Redesigning a nanobody against an HPF/RaiA family protein

The starting design is a 120-residue nanobody, modelled against an HPF/RaiA family ribosome-associated protein from Actinomycetes.

Target sequence: MNQPVDADTVRLGGGFSDSDRPLIADTLSQLLSRIATSDRVWELELSVKDRESPGQRVTLEAWVGGKDRLVATSDEQDLRAALNDVGADLLRQFTKARDRRTPKANRRRRDSIRGG

Starting binder: QVKLQQSGGGLVQPGGSLRLSCAASESISSIFLLGWYRQAPGNQRELVATINYFGRTNYADSVKGRFTISRDNAKNTVYLQMNNLEPGDTAVYYCNLITFRSDWRIAFYWGQGTQVTVSS

Here is the predicted structure of the unmutated complex.
Amino acid sequence: MNQPVDADTVRLGGGFSDSDRPLIADTLSQLLSRIATSDRVWELELSVKDRESPGQRVTLEAWVGGKDRLVATSDEQDLRAALNDVGADLLRQFTKARDRRTPKANRRRRDSIRGG
Amino acid sequence: QVKLQQSGGGLVQPGGSLRLSCAASESISSIFLLGWYRQAPGNQRELVATINYFGRTNYADSVKGRFTISRDNAKNTVYLQMNNLEPGDTAVYYCNLITFRSDWRIAFYWGQGTQVTVSS
Repeated sequence: MNQPVDADTVRLGGGFSDSDRPLIADTLSQLLSRIATSDRVWELELSVKDRESPGQRVTLEAWVGGKDRLVATSDEQDLRAALNDVGADLLRQFTKARDRRTPKANRRRRDSIRGG
Repeated sequence: QVKLQQSGGGLVQPGGSLRLSCAASESISSIFLLGWYRQAPGNQRELVATINYFGRTNYADSVKGRFTISRDNAKNTVYLQMNNLEPGDTAVYYCNLITFRSDWRIAFYWGQGTQVTVSS
């Protein structure tokens, strides 16, 4: 049985400060709790460019073992909305990536509907 | 480094109750997220319950109405009250702490695990 290991999972990149911690906690909790169910070490980086300007873009990136890269971006001007967007988007991508790692014997036979 | 020490657990008959505890070596008053997860042999680890910075809770459907997560910030401890236990609740239970570090990182810390066995 693989015990979970402590990890530094998310790095805060440019554009955020200490005053943003409650907002980040509020918007990313669901994603992080889902990552906690993974046996793989995930690394995430959260950043924002052009904050409080028309070109504002929040980016959340994730890597699994330095191999698979998942990216979510949001151009919402409201920072909370942008954080919710990238958190929800990455959560959907994690769910999809996790399902692909499930052995074929455990998957439902749904692949006759559509290719690829 | 945060250390998490778990206690509680053991063997209980169906319908019984147990309370799991998880004591942190540092204050949990400003934590990101506290949670309980469980893993049975041959299965992936699954979420049981979380309590966030603001006190909002979330539960897996399979335990709703039977399990309650709570915390005592003065004792730096998170609890899982498990009532009406079923054989399907048999697993190793892990507490988890997600917190901000001073170096602009968010870290996951895990307890050592506690076996819960529900069997007649």

Numbering runs sequentially along each chain, without an antibody scheme. The binder's CDR3 pairs backbone to backbone with the target strand spanning A7 to L12. CDR1 and CDR2 lie against a target helix around A25, D26 and L32, while framework residues Y37, R45 and W110 gather around the target's A36.

Structures and outcomes alike are computed, not measured, with each effect drawn from comparing predicted interfaces. Each step makes replacements in the best binder so far, the incumbent, and is judged against it.

Is R to P at position 101, with S to L at position 102, worth pursuing? No, it is predicted to bind far worse. The binder's R101 forms a salt bridge with the target's D8, which proline cannot supply. Both new residues make backbone hydrogen bonds to the target's R21, but the pose shifts and framework contacts with the target's Q3, P4 and S38 are lost. Proline's rigidity may contribute.

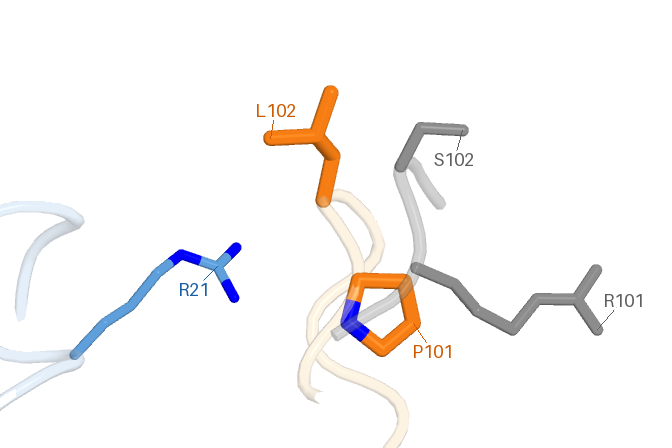
R to P at position 101 and S to L at position 102 near the target's R21, with the old binder laid onto the new pose, old side chains gray, new ones orange and target residues blue. In every panel, a dashed line is a polar contact in that particular model; only those that persist from model to model count as bonds in the text.

What is the outcome of I to K at position 106 and A to M at position 107? A large reduction in predicted binding. The binder's I106 pairs its backbone with the target's T9 and V10 and rests against V10, whereas lysine only grazes the strand. M107 pairs with the target's D8, but the binder's W104 loses its bond to the target's L12. The strands seem to slip out of alignment.

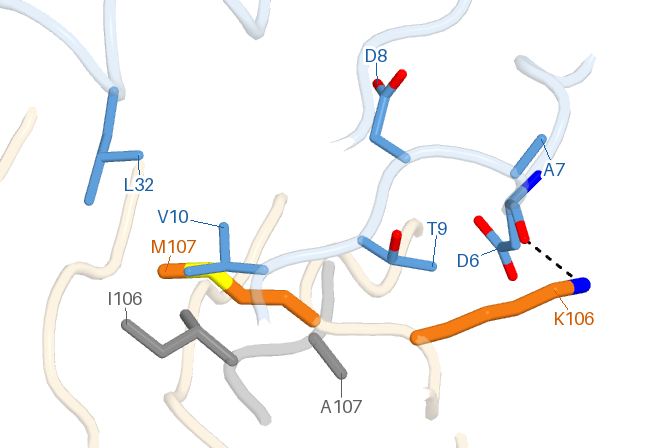
I to K at position 106 and A to M at position 107 beside the target's D6 to V10, with the old binder laid onto the new pose.

Are D to P at position 103 and W to S at position 104 a help, a hindrance or neither? A help, by prediction, and this variant becomes the incumbent. The binder's D103 has no steady partner, and proline only brushes the target. Serine gives up tryptophan's packing against the target's L12, F16, S17 and D18 but keeps the backbone bond to L12. Proline may steady the turn, or removing an acid near the target's D18 may help.

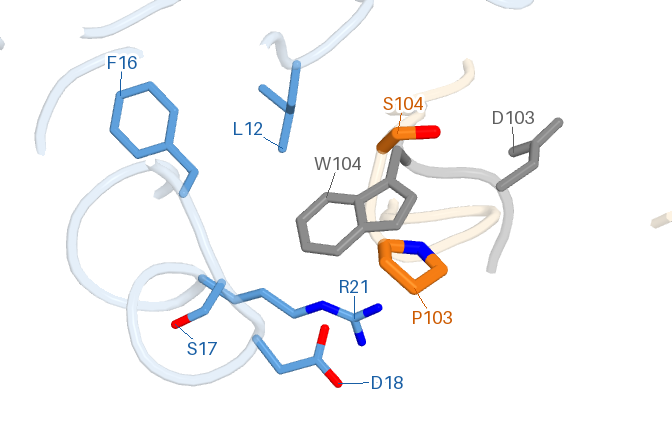
D to P at position 103 and W to S at position 104 near the target's L12, F16, D18 and R21.

Do F to Q at position 32 and S to L at position 104 strengthen or weaken the grip? They weaken the predicted grip greatly. The binder's F32 covers the target's I24, A25 and L32, while glutamine reaches only A25. The binder's L104 keeps its backbone bond to the target's L12 and adds packing there. A polar amide may suit the greasy helix face poorly, though either replacement could be responsible.

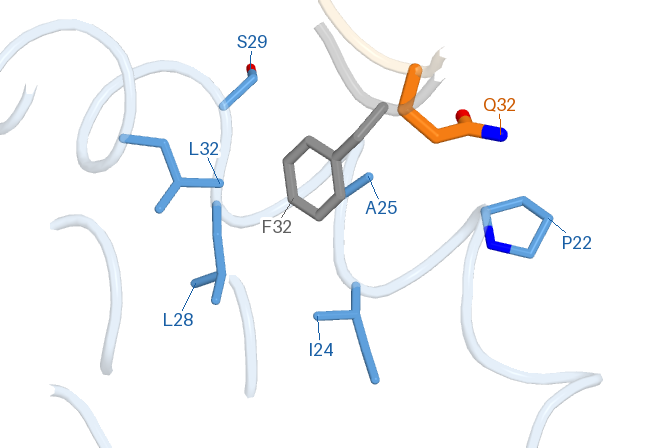
F to Q at position 32 facing the target's I24, A25 and L32.

Are F to Y at position 32 and Y to R at position 53 enhancing, neutral or detrimental? Detrimental to predicted affinity. Tyrosine at 32 leaves the target's I24 and L32 for R21 and P22, keeping A25, perhaps because its hydroxyl is awkward to bury. Arginine at 53 preserves contact with the target's P22 and adds a salt bridge to D26, which the binder's F54 stops touching. The new charge pair does not rescue this combination.

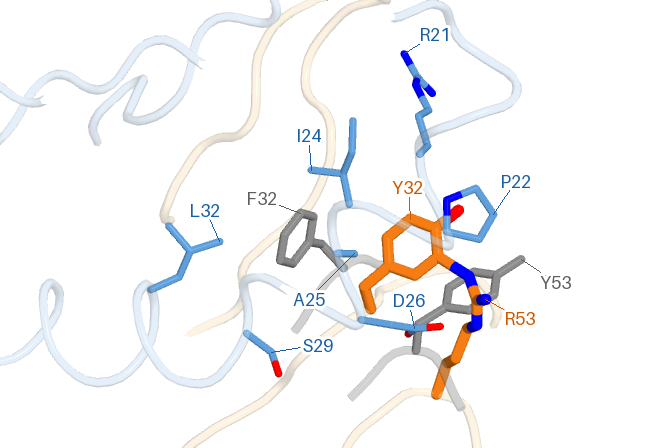
F to Y at position 32 and Y to R at position 53 along the target's R21, P22, A25 and D26.

What happens with I to M at position 98 and F to L at position 108? Predicted binding stays about level, and the incumbent stands. Methionine touches the target's L32 just as isoleucine does. Leucine keeps the backbone bond to the target's A7 but trades L32, I35 and A36 for packing on D6 and A7. Both replacements remain hydrophobic, which may explain the tolerance.

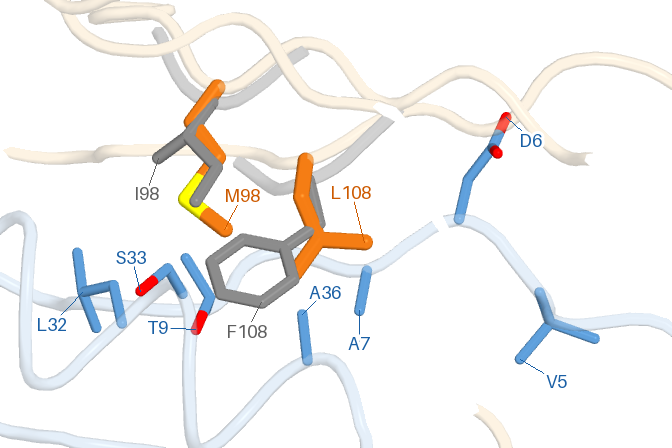
I to M at position 98 and F to L at position 108 near the target's A7, T9, L32 and A36.

Is Y to L at position 53, with R to I at position 101, worth pursuing? No, modelled binding is far worse. The old side chains reach the target's P22 and D8 respectively, and neither new one finds a steady partner. The binder's F108 also loses its backbone bond to the target's A7, suggesting that the disturbance travels along the paired strand.

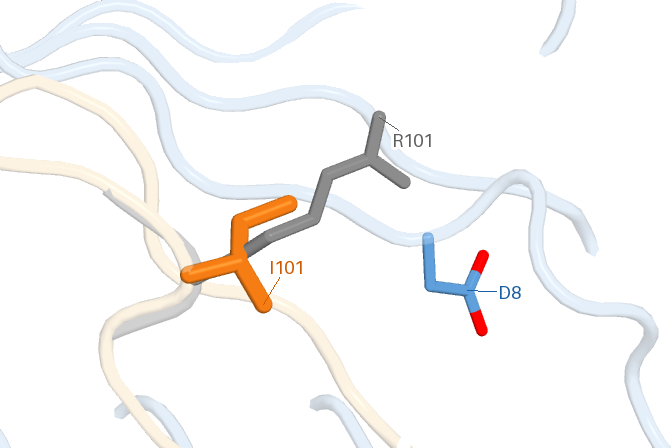
R to I at position 101 near the target's D8.

What comes of F to I at position 32 and R to E at position 101? No meaningful shift in predicted binding, so neither is kept. Isoleucine holds the target's A25 and L32 while releasing I24. Glutamate loses the salt bridge to the target's D8 and has no steady contact. That bridge therefore looks dispensable here, and position 101 may simply favor a flexible, polar residue.

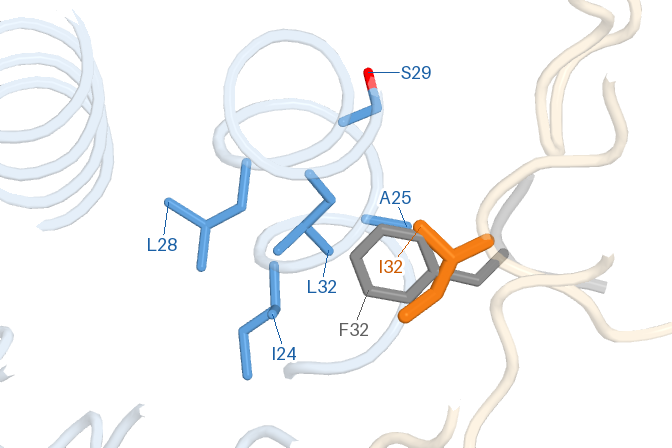
F to I at position 32 against the target's I24, A25 and L32.

What is the verdict on F to Y at position 32 and I to W at position 106? A serious hindrance to predicted binding. Tyrosine again moves toward the target's R21 and P22. Tryptophan keeps the strand pairing and reaches beyond the target's V10 to L12, I24 and L32, but the binder's F100 loses its own contact with I24. The large ring may be crowding its neighbors, so extra contact need not mean a better fit.

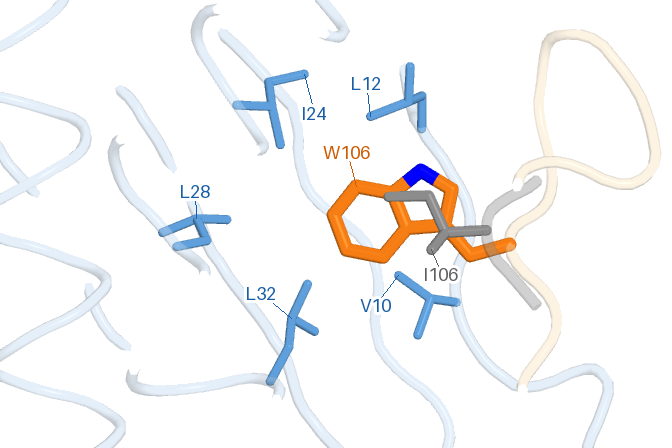
I to W at position 106 among the target's V10, L12, I24 and L32.

Do F to I at position 32 and I to S at position 106 tighten or loosen the grip? They loosen it in the prediction. The binder's I32 now meets the target's R21 and A25, while serine loses the backbone pairing with T9 and V10 and the packing on V10. Since isoleucine at 32 also appears in a neutral step, serine is the likelier cause. It is small, polar and less inclined than isoleucine to form a strand.

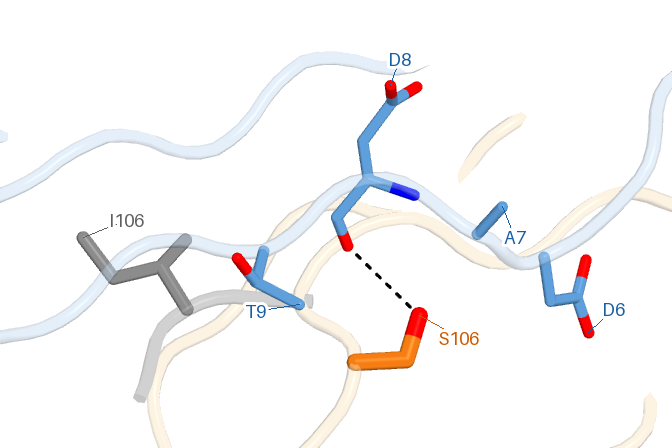
I to S at position 106 beside the target's D6 to T9, with the old binder laid onto the new pose.

How should we classify S to P at position 104 and Y to F at position 109? As detrimental to computed affinity. Position 104 keeps a backbone bond to the target's L12, and phenylalanine rests on the target's D6 as tyrosine does. These contacts do not explain the decline, though consecutive prolines could strain the binder's loop.

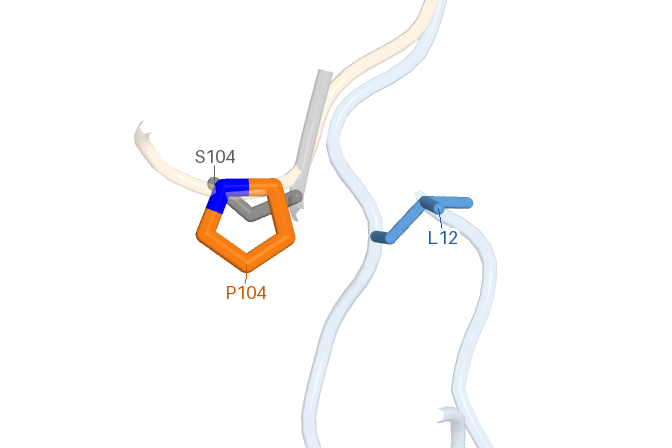
S to P at position 104 next to the target's L12.

Suppose we introduce F to L at position 100 and P to H at position 103: what happens? Predicted binding decreases. The binder's F100 spans the target's L12, R21 and I24, but leucine retains only R21, and histidine finds no lasting partner. The binder's F32 also lets go of the target's L32. Leucine may be too small to fill the space between strand and helix.

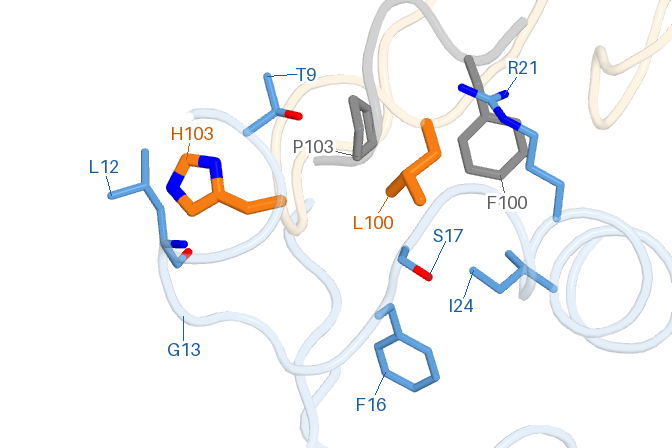
F to L at position 100 and P to H at position 103 near the target's L12, R21 and I24.

Is F to L at position 100, with R to I at position 101, worth pursuing? No, it is expected to bind far worse. Leucine reaches the target's L12 and R21 but again misses I24. Isoleucine loses the target's D8, and the binder's I106 loses its backbone bond to the target's T9. Both steps with isoleucine at 101 fare very poorly, consistent with a preference for polarity there.

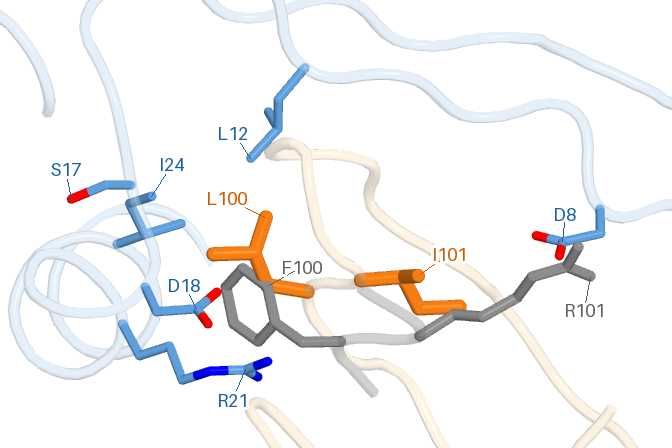
F to L at position 100 and R to I at position 101 near the target's D8, L12, R21 and I24.

What results from F to V at position 32 and Y to R at position 53? An improvement in predicted binding, making this the new incumbent. Valine sits on the target's A25 and S29, giving up I24 and L32. Arginine again touches the target's P22 and forms a salt bridge with D26. The earlier variant with this arginine differs only in having tyrosine at 32, so valine is clearly favored over tyrosine here. A compact side chain may let the helix settle more comfortably, though arginine's own contribution remains unknown.

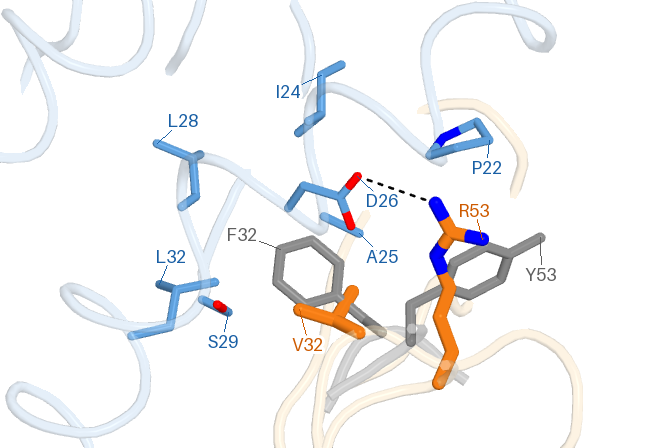
F to V at position 32 and Y to R at position 53 against the target's P22, A25, D26 and S29.

Do L to R at position 33 and F to Y at position 54 help or hinder? They hinder predicted binding severely. In the incumbent, the binder's L33 lies against the target's S29, and its F54 only skims the target's D26. The variant cannot be placed reliably, so its contacts are unknown. Forcing a long, charged side chain against the helix is one plausible cause.

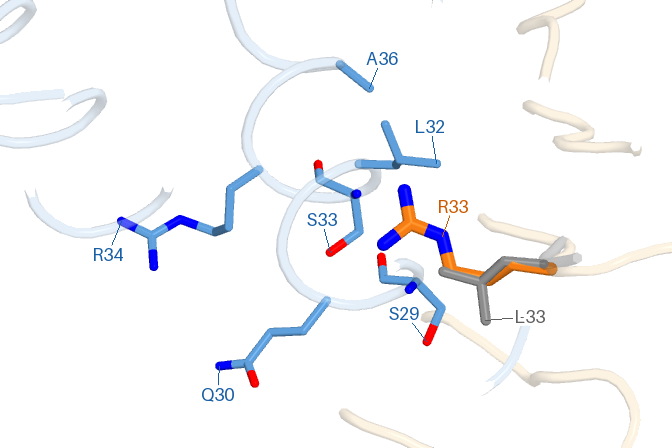
L to R at position 33 near the target's S29, L32 and S33, with the variant laid onto the earlier design's pose.

Do T to I at position 50 and R to H at position 53 strengthen or weaken the grip? They weaken the modelled grip. Isoleucine makes fuller contact with the target's S33, but histidine loses both P22 and the salt bridge to D26. Shorter and mostly uncharged, it is probably a poor substitute for arginine, even though the binder's R56 takes over the pairing with that aspartate.

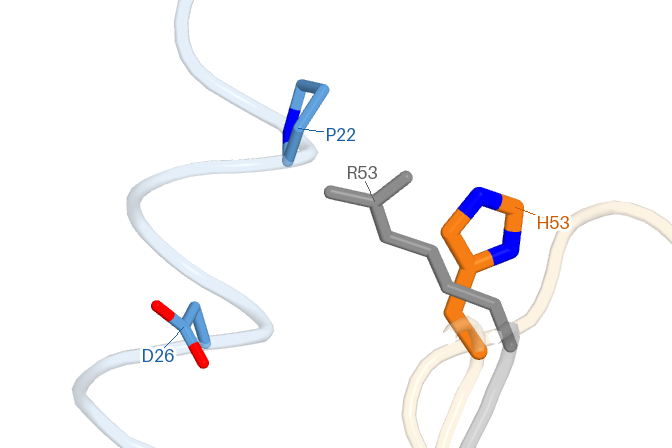
R to H at position 53 near the target's P22 and D26.

Are P to R at position 103 and R to W at position 105 enhancing, neutral or detrimental? Neutral for predicted affinity, so the incumbent stays. Arginine at 103 gains a salt bridge with the target's D18. Tryptophan gives up a salt bridge with the target's D8, removes a positive charge near R11, and lies across D8, V10 and R11. The gains and losses may cancel.

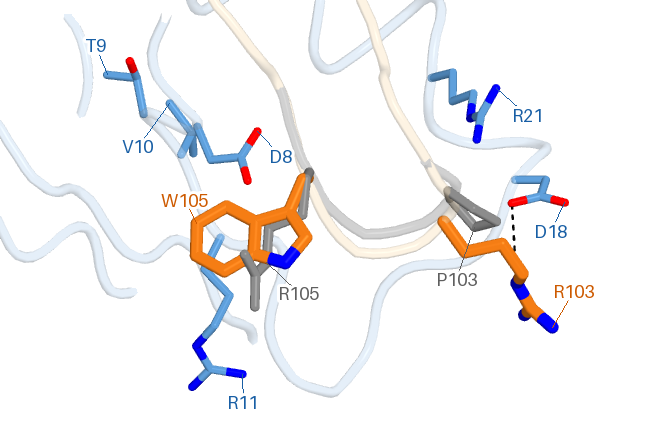
P to R at position 103 and R to W at position 105 near the target's D8, V10, R11 and D18.

The best design overall carries F to V at position 32, Y to R at position 53, D to P at position 103 and W to S at position 104. It is predicted to bind far better than the start, with a confidently modelled interface.

Final binder: QVKLQQSGGGLVQPGGSLRLSCAASESISSIVLLGWYRQAPGNQRELVATINRFGRTNYADSVKGRFTISRDNAKNTVYLQMNNLEPGDTAVYYCNLITFRSPSRIAFYWGQGTQVTVSS

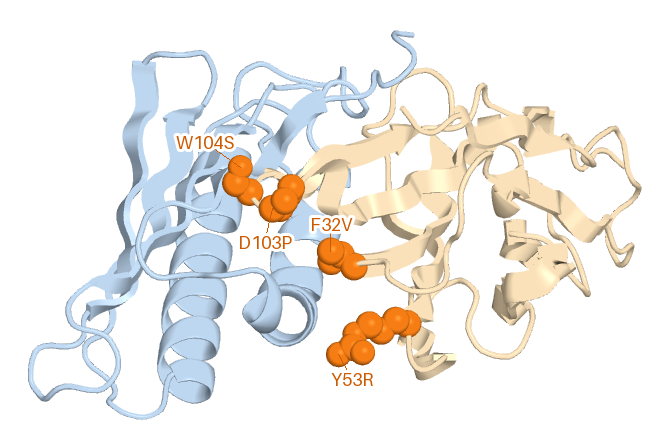
The final complex, with the target pale blue, the binder pale orange and side chains that differ from the start as orange spheres.

For this target, the predictions favor a CDR3 that pairs with the strand from A7 to L12 through binder positions 104, 106 and 108. They prefer isoleucine at 106, serine at 104 and phenylalanine at 100, with room for alternative hydrophobic residues at 98 and 108. Against the target helix, they favor compact valine at binder position 32, leucine at 33 and arginine at 53 reaching the target's D26. The binder's Y37, R45, Y94 and W110 hold the target's N-terminal segment and the end of that helix, although no step tests them.

Because replacements come in pairs, individual preferences are inferences. The predictions argue against tyrosine or glutamine at binder position 32, arginine at 33, leucine at 100, proline or isoleucine at 101, leucine or proline at 104, and charged, tiny or bulky residues at 106. Above all, they favor side chains that fit the helix while leaving the strand pairing intact.